A tyrosine juts from a helix of the target, a lysozyme inhibitor LprI family protein from Burkholderiales, and both helices of a 64-residue minibinder meet over its ring. Beside it lies a valine, with charged residues all around.

Target sequence: MTLETAQCGAYSQAGMKYCLVMKVDESRVSLKKAEMNVIAVIKKWDEDNKYIRASQAMLAASNKEFVKYREAQCEFSASLSGGGAGNAHEMGRLACIAELNTRRVEQLRNAVSDLPLK

Starting binder: SSALERRLEEAINELIQLMEEYERAEDSGDSDEEEIQAISEQIARIKKKVERLFERDQRESAAS

Computed backbone of the complex, before any changes:
């Protein structure tokens, strides 16, 4: 059970889907902000420009792979609803997306938290 | 009502689709800034619609 599913579990089925969609939206905004922050921090990294550019390219590649991983993982997680109604499948997918986005935000924050800045 | 619930579900599905469309546009790296902004405005409008439908559904449930 994801944290998101637990937080939304007090609602009716329609209410739970609403709650999860709003959690996904919040997580998307947070993820975008975290990605932009990492870009800004790397630009200020106390290092030669060739390493700064290399890390920026690696961040872009890592972000693309995260999106691919998230899609595959959340389809897998949703599939574990089995023959349940389509809403159960979709709610599982939404909860997974929100959770993985939230974990990625923390991962990105931690990656640059100790970077020496110019 | 079941009509209200169906309308809420349809609006939620539209919001999900728009959020996914927005992310795909952002991932391109060459995204047309005007297109991304238009999708963002659509998301804002549909979020308000979803909220209004959800609140109405809650009021009608409490009144019954």
């Amino acid at each position: 059970m994801t944290l998101e599913t637990a937080q939304c579990g007090a609602y009716s089925q329609a209410g739970m889907k609403y709650c999860l969609v709003m959690k996904v939206d919040e997580s998307r905004v947070s993820l975008k902000k975290a990605e932009m922050n990492v870009i800004a921090v790397i630009k200020k990294w106390d290092e030669d420009n060739k390493y700064i550019r290399a890390s920026q390219a690696m961040l872009a590649a890592s972000n693309k792979e995260f999106v691919k991983y998230r899609e595959a993982q959340c389809e897998f997680s949703a599939s574990l609803s089995g023959g349940g109604a389509g809403n159960a499948h979709e709610m599982g997918r939404l909860a997974c997306i929100a959770e993985l986005n939230t974990r990625r935000v923390e991962q990105l924050r931690n990656a640059v938290s100790d970077l020496p800045l110019k | 009502s079941s009509a209200l619930e169906r309308r809420l579900e349809e609006a939620i599905n539209e919001l999900i689709q728009l959020m996914e469309e927005y992310e795909r546009a952002e991932d391109s790296g060459d995204s047309d800034e005007e297109e991304i902004q238009a999708i963002s405005e659509q998301i804002a409008r549909i979020k308000k619609k979803v909220e209004r439908l959800f609140e109405r559904d809650q009021r009608e449930s409490a009144a019954s």

All the structures and binding effects described here are computed predictions, and none comes from a laboratory measurement. Each trial mutates the running best, initially the starting binder, and is judged against it; only mutations from superior designs are kept.

## Trial 1

What happens with Ile46→Gln and Ser61→Arg, both in the binder's second helix? The pair is predicted to be beneficial and enters the running best. Position 46 has no lasting contact before or after, and Arg61 only grazes target Ser12, so the contacts explain little.

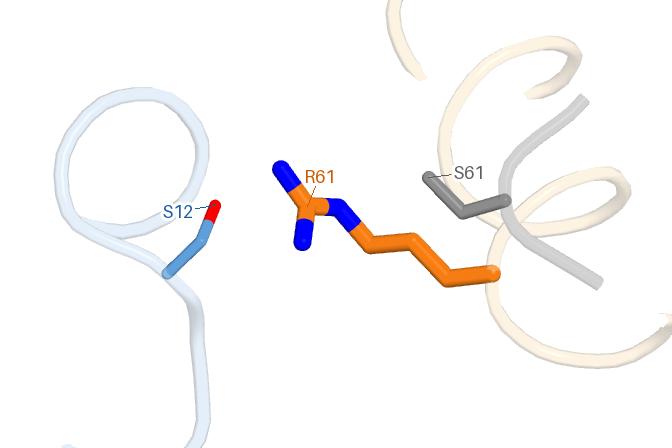
Ser61→Arg near target Ser12, with the old side chain gray, the new one orange and the target's residues blue. Here and below, any dashes link polar atoms that lie close in one sampled model; some don't hold up in repeat predictions, and the text doesn't count them.

## Trial 2

How about Met19→Asn and Glu26→Asp in the first helix? This design is predicted to bind more weakly. Met19 rests against target Asp25, whereas Asn19 merely brushes target Val21 and Arg28. Asp26 loses the salt bridge to target Lys32. Both replacements may simply lack reach.

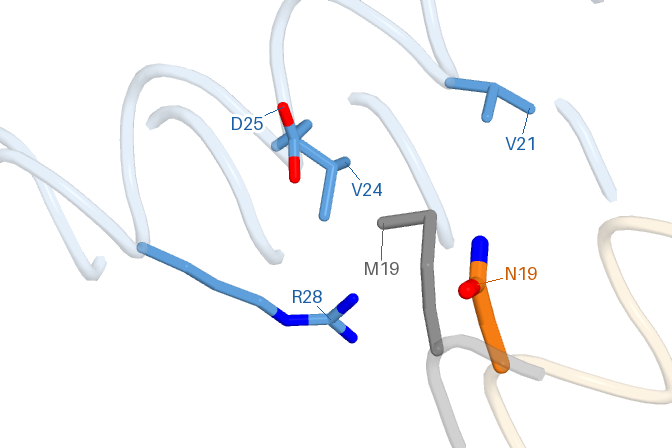
Met19→Asn among target Val21, Val24, Asp25 and Arg28.

## Trial 3

And Met19→Leu with its neighbor Glu20→Asp? The predicted gain is large, and both are carried forward. Leu19 lies against target Arg28, with a backbone hydrogen bond to it. Asp20 keeps the salt bridge to target Arg93 but no longer crowds target Glu90, plausibly easing repulsion between acids. Either mutation could be responsible.

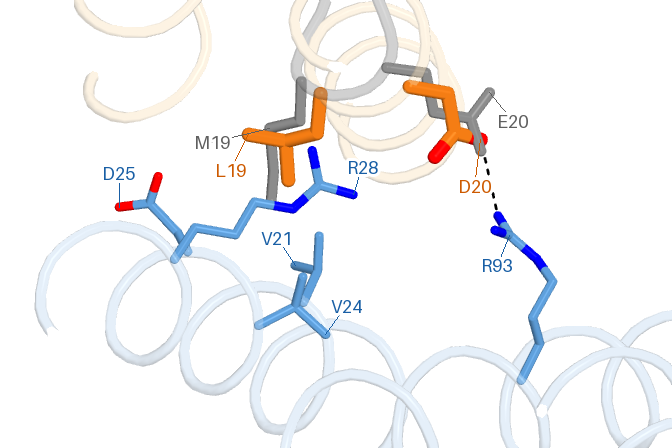
Met19→Leu and Glu20→Asp with target Asp25, Arg28 and Arg93.

## Trial 4

What do Lys47→Tyr and Arg61→Gln do in the second helix? They are predicted to be very harmful. Tyr47 reaches target Tyr18 but trades the salt bridge to target Asp25 for a hydrogen bond, probably a poor substitute for paired charges. Gln61 gives up the faint touch on target Ser12.

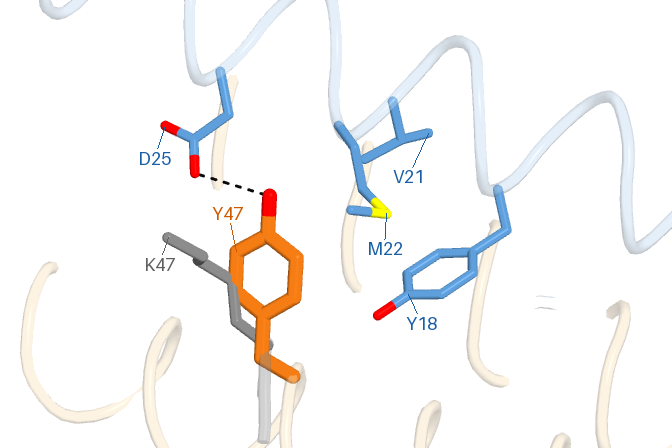
Lys47→Tyr facing target Tyr18, Val21, Met22 and Asp25.

## Trial 5

Does a new ring on each helix, Leu19→Tyr and Ile43→His, suit the site? The design is far inferior by the score. Tyr19 meets target Val24 and Arg28, but the backbone hydrogen bond disappears, as does binder Ile12's contact with target Val21. The tyrosine's bulk may unseat the helix. Position 43 still only skims target Asp25.

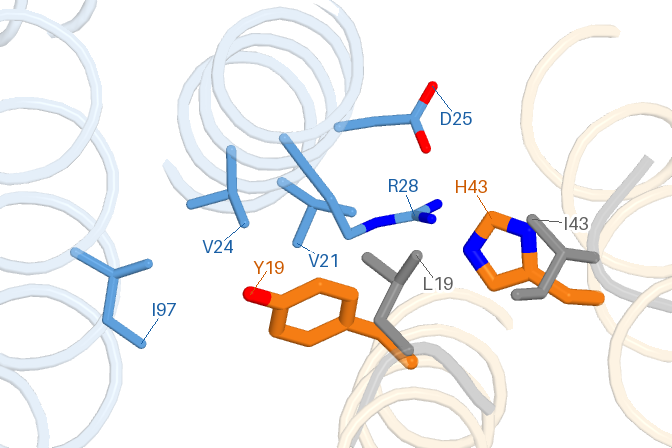
Leu19→Tyr and Ile43→His with target Val21, Val24, Asp25 and Arg28.

## Trial 6

What would you expect of Glu23→Arg in the first helix and Glu51→Pro in the second? The result is a predicted loss. Glu23 pairs with target Arg28 and Arg70, whereas Arg23 brings positive charge near target Arg70 and Arg93, likely repelling them. Pro51 sheds most of the contact with target Tyr18 and Met22 and may strain its helix.

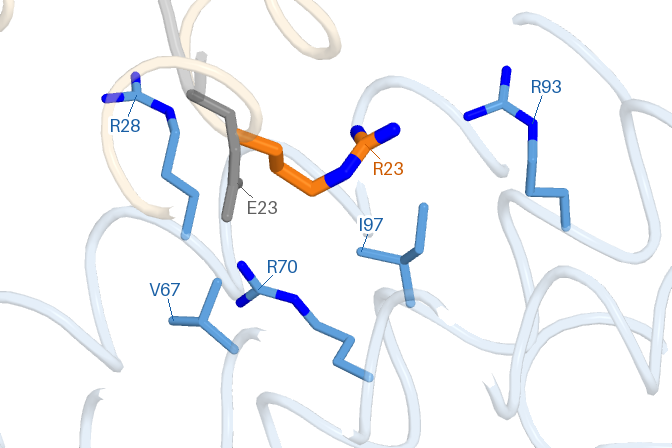
Glu23→Arg among target Arg28, Arg70 and Arg93.

## Trial 7

What if each helix takes an alanine, Glu23→Ala and Phe54→Ala? Together they are predicted to be deleterious. Ala23 cannot form the salt bridges to the target's arginines, and Ala54 keeps target Tyr18 but loses Tyr11. The cost could lie in charge pairing, aromatic contact or both.

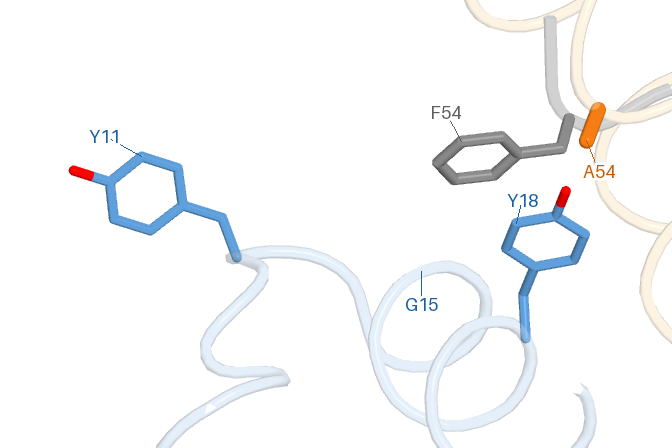
Phe54→Ala beside target Tyr11, Gly15 and Tyr18.

## Trial 8

How do Ile16→His, midway along the first helix, and Gln58→Trp, late in the second, fare? Binding is predicted to be much weaker. Ile16 nestles among target Val21, Glu90 and Leu94, and His16 retains only Val21, suggesting that a flat, polar ring fits badly. Trp58 finds no stable partner.

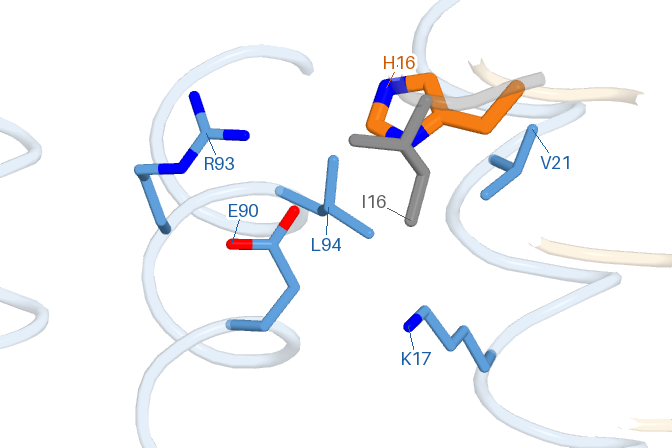
Ile16→His among target Val21, Glu90 and Leu94.

## Trial 9

What follows from Glu9→Val and Leu15→Gln in the first helix? A large predicted loss follows. Val9 forfeits a salt bridge to target Lys17 and a hydrogen bond to target Asn87. Gln15 still meets target Val21, though an amide presumably suits that nonpolar surface less than leucine does.

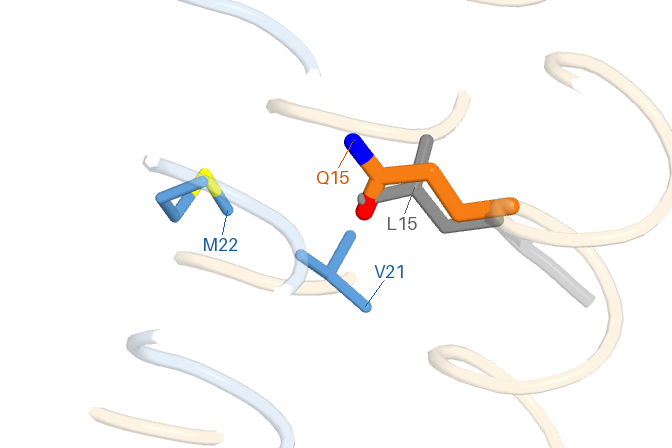
Leu15→Gln next to target Val21 and Met22.

## Trial 10

On the same helix, where do Leu8→Tyr and Ile16→Val lead? By the score, this design is far inferior. Tyr8 sits more firmly on target Ala14, but Val16 loses target Leu94 and scarcely reaches Val21 and Glu90. As with histidine, the trouble may be losing isoleucine's close fit.

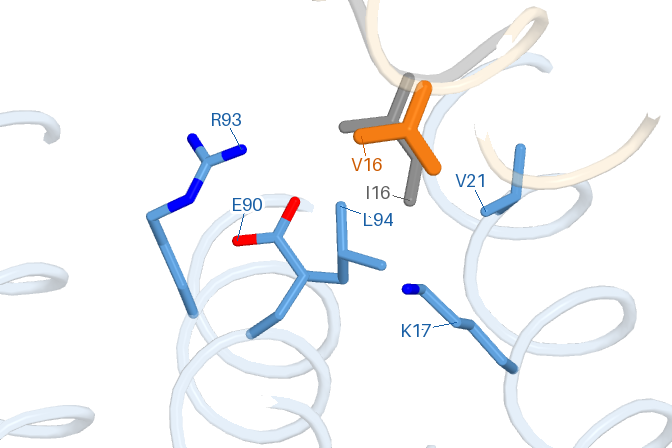
Ile16→Val with target Lys17, Val21, Glu90, Arg93 and Leu94.

## Trial 11

Do Glu5→Gly and Leu15→Ile, also in the first helix, make a difference? They are predicted to be harmful. Gly5 leaves target Ala14 and may loosen the helix. Ile15 adds target Tyr18 to its Val21 contact, but binder Ile12 slips off that valine, perhaps displaced by the altered branching.

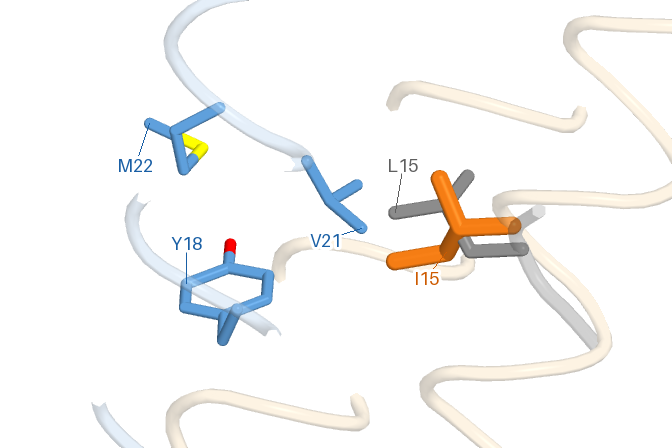
Leu15→Ile against target Tyr18, Val21 and Met22.

## Trial 12

What comes of shortening side chains with Glu9→Asn and Ile43→Val? The design is predicted to bind more weakly. Asn9 holds target Lys17 by a hydrogen bond instead of a salt bridge and loses target Asn87, while Val43 drops a marginal contact with target Asp25. Like valine earlier, asparagine hints that position 9 needs its charge.

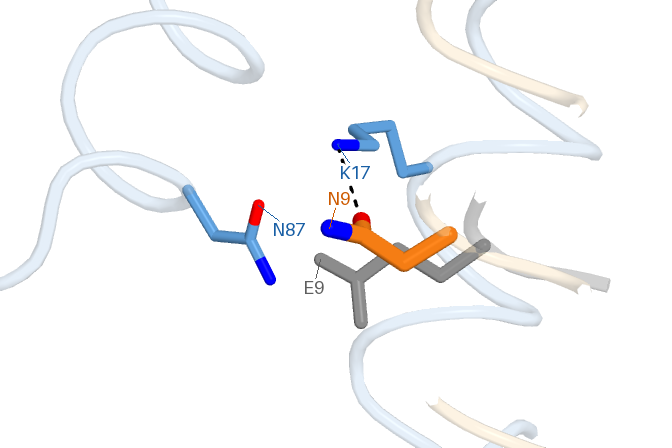
Glu9→Asn near target Lys17 and Asn87.

## Trial 13

What about Asp27→Asn, late in the first helix, and Val50→Ala in the second? This design is superior by the score and becomes the running best. Asn27 settles against target Val67, which aspartate only grazes. Ala50 keeps target Tyr18 and releases target Met22, which binder Lys47 now touches. Binder Tyr22 and Gln58 also engage target Arg28 and Tyr11 respectively, so the helices may seat better overall.

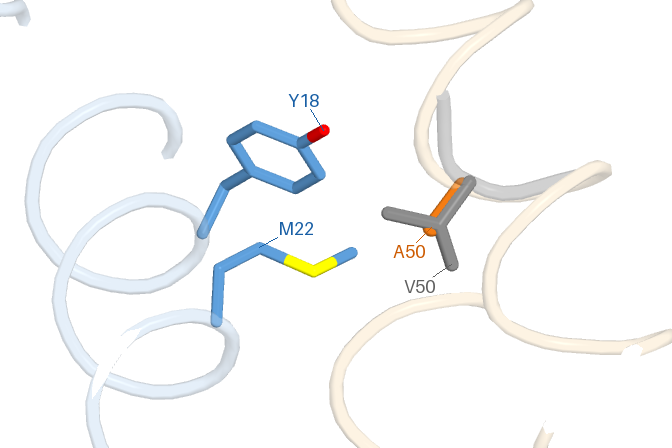
Val50→Ala beside target Tyr18 and Met22.

## Trial 14

How does the site take Leu19→Lys with Asp57→His in the second helix? The pair is predicted to be strongly deleterious. Lys19 gains a salt bridge to target Asp25, and His57 a hydrogen bond to target Ser12. Yet position 19 leaves target Arg28, and binder Ile12 and Ile16 lose target Val21 and Leu94 respectively. The lost packing apparently outweighs the new polar bonds.

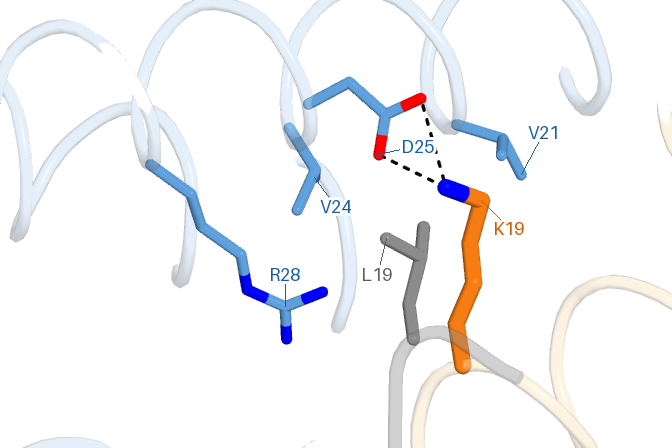
Leu19→Lys among target Val21, Val24, Asp25 and Arg28.

## Trial 15

Which way do Glu51→Asp and Arg61→Phe in the second helix go? They bring a large predicted loss. Asp51 hydrogen-bonds to target Tyr18 and Phe61 covers target Tyr11 and Ser12, so local contacts do not explain it. The cause may lie farther off, where binder Ile12 and Ile16 again lose target Val21 and Leu94.

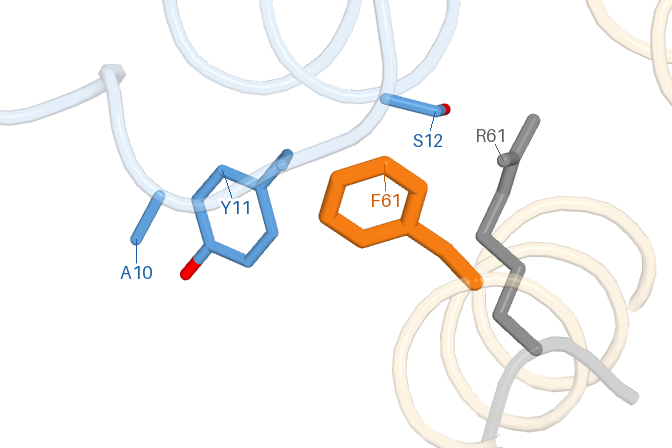
Arg61→Phe by target Ala10, Tyr11 and Ser12.

## Trial 16

What is your guess for Ile12→Asp and Phe54→Tyr, one on each helix? The design is predicted to bind far more weakly. Asp12 stays against target Lys17 and Tyr18 but loses Val21, and partly burying its charge is probably costly. Tyr54 gains a hydrogen bond to the backbone of target Ala14 while abandoning target Tyr11.

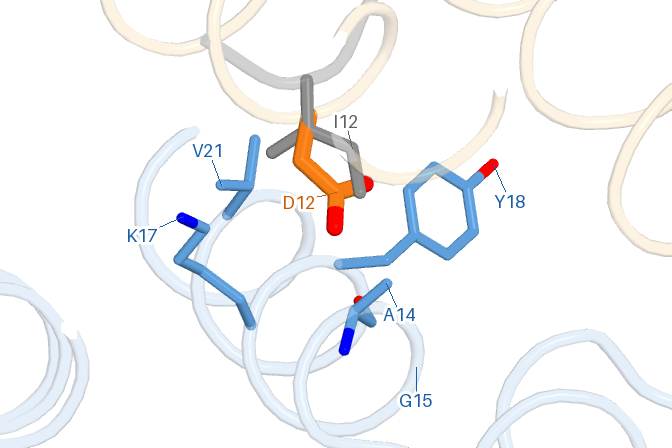
Ile12→Asp among target Lys17, Tyr18 and Val21.

## What the target wants

The overall best, from trial 13, is predicted to bind far more tightly than the start. It carries Met19→Leu, Glu20→Asp, Asp27→Asn, Ile46→Gln, Val50→Ala and Ser61→Arg.

Final binder: SSALERRLEEAINELIQLLDEYERAENSGDSDEEEIQAISEQIARQKKKAERLFERDQRERAAS

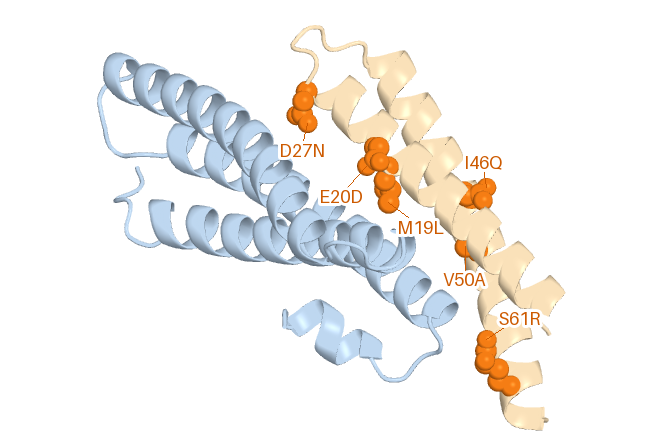
The final complex, target pale blue and binder pale orange, with side chains that differ from the start as orange spheres.

Because mutations come in pairs, each position's role is inferred. The predictions favor a nonpolar center: binder Ile12, Leu15 and Ile16 around target Val21, with Ile16 reaching target Leu94, and Phe54 spanning target Tyr11 and Tyr18. At binder position 19 they lean toward leucine over methionine, asparagine, tyrosine or lysine, while alanine suffices at 50.

Around that center they favor opposite charges: binder Glu9, Asp20, Glu23 and Glu26 facing target Lys17, Arg93, Arg70 and Lys32 respectively, and binder Lys47 facing target Asp25. They disfavor neutralizing or reversing these charges, making the central side chains smaller or polar, and adding contacts at the rim while the central isoleucines lose their grip.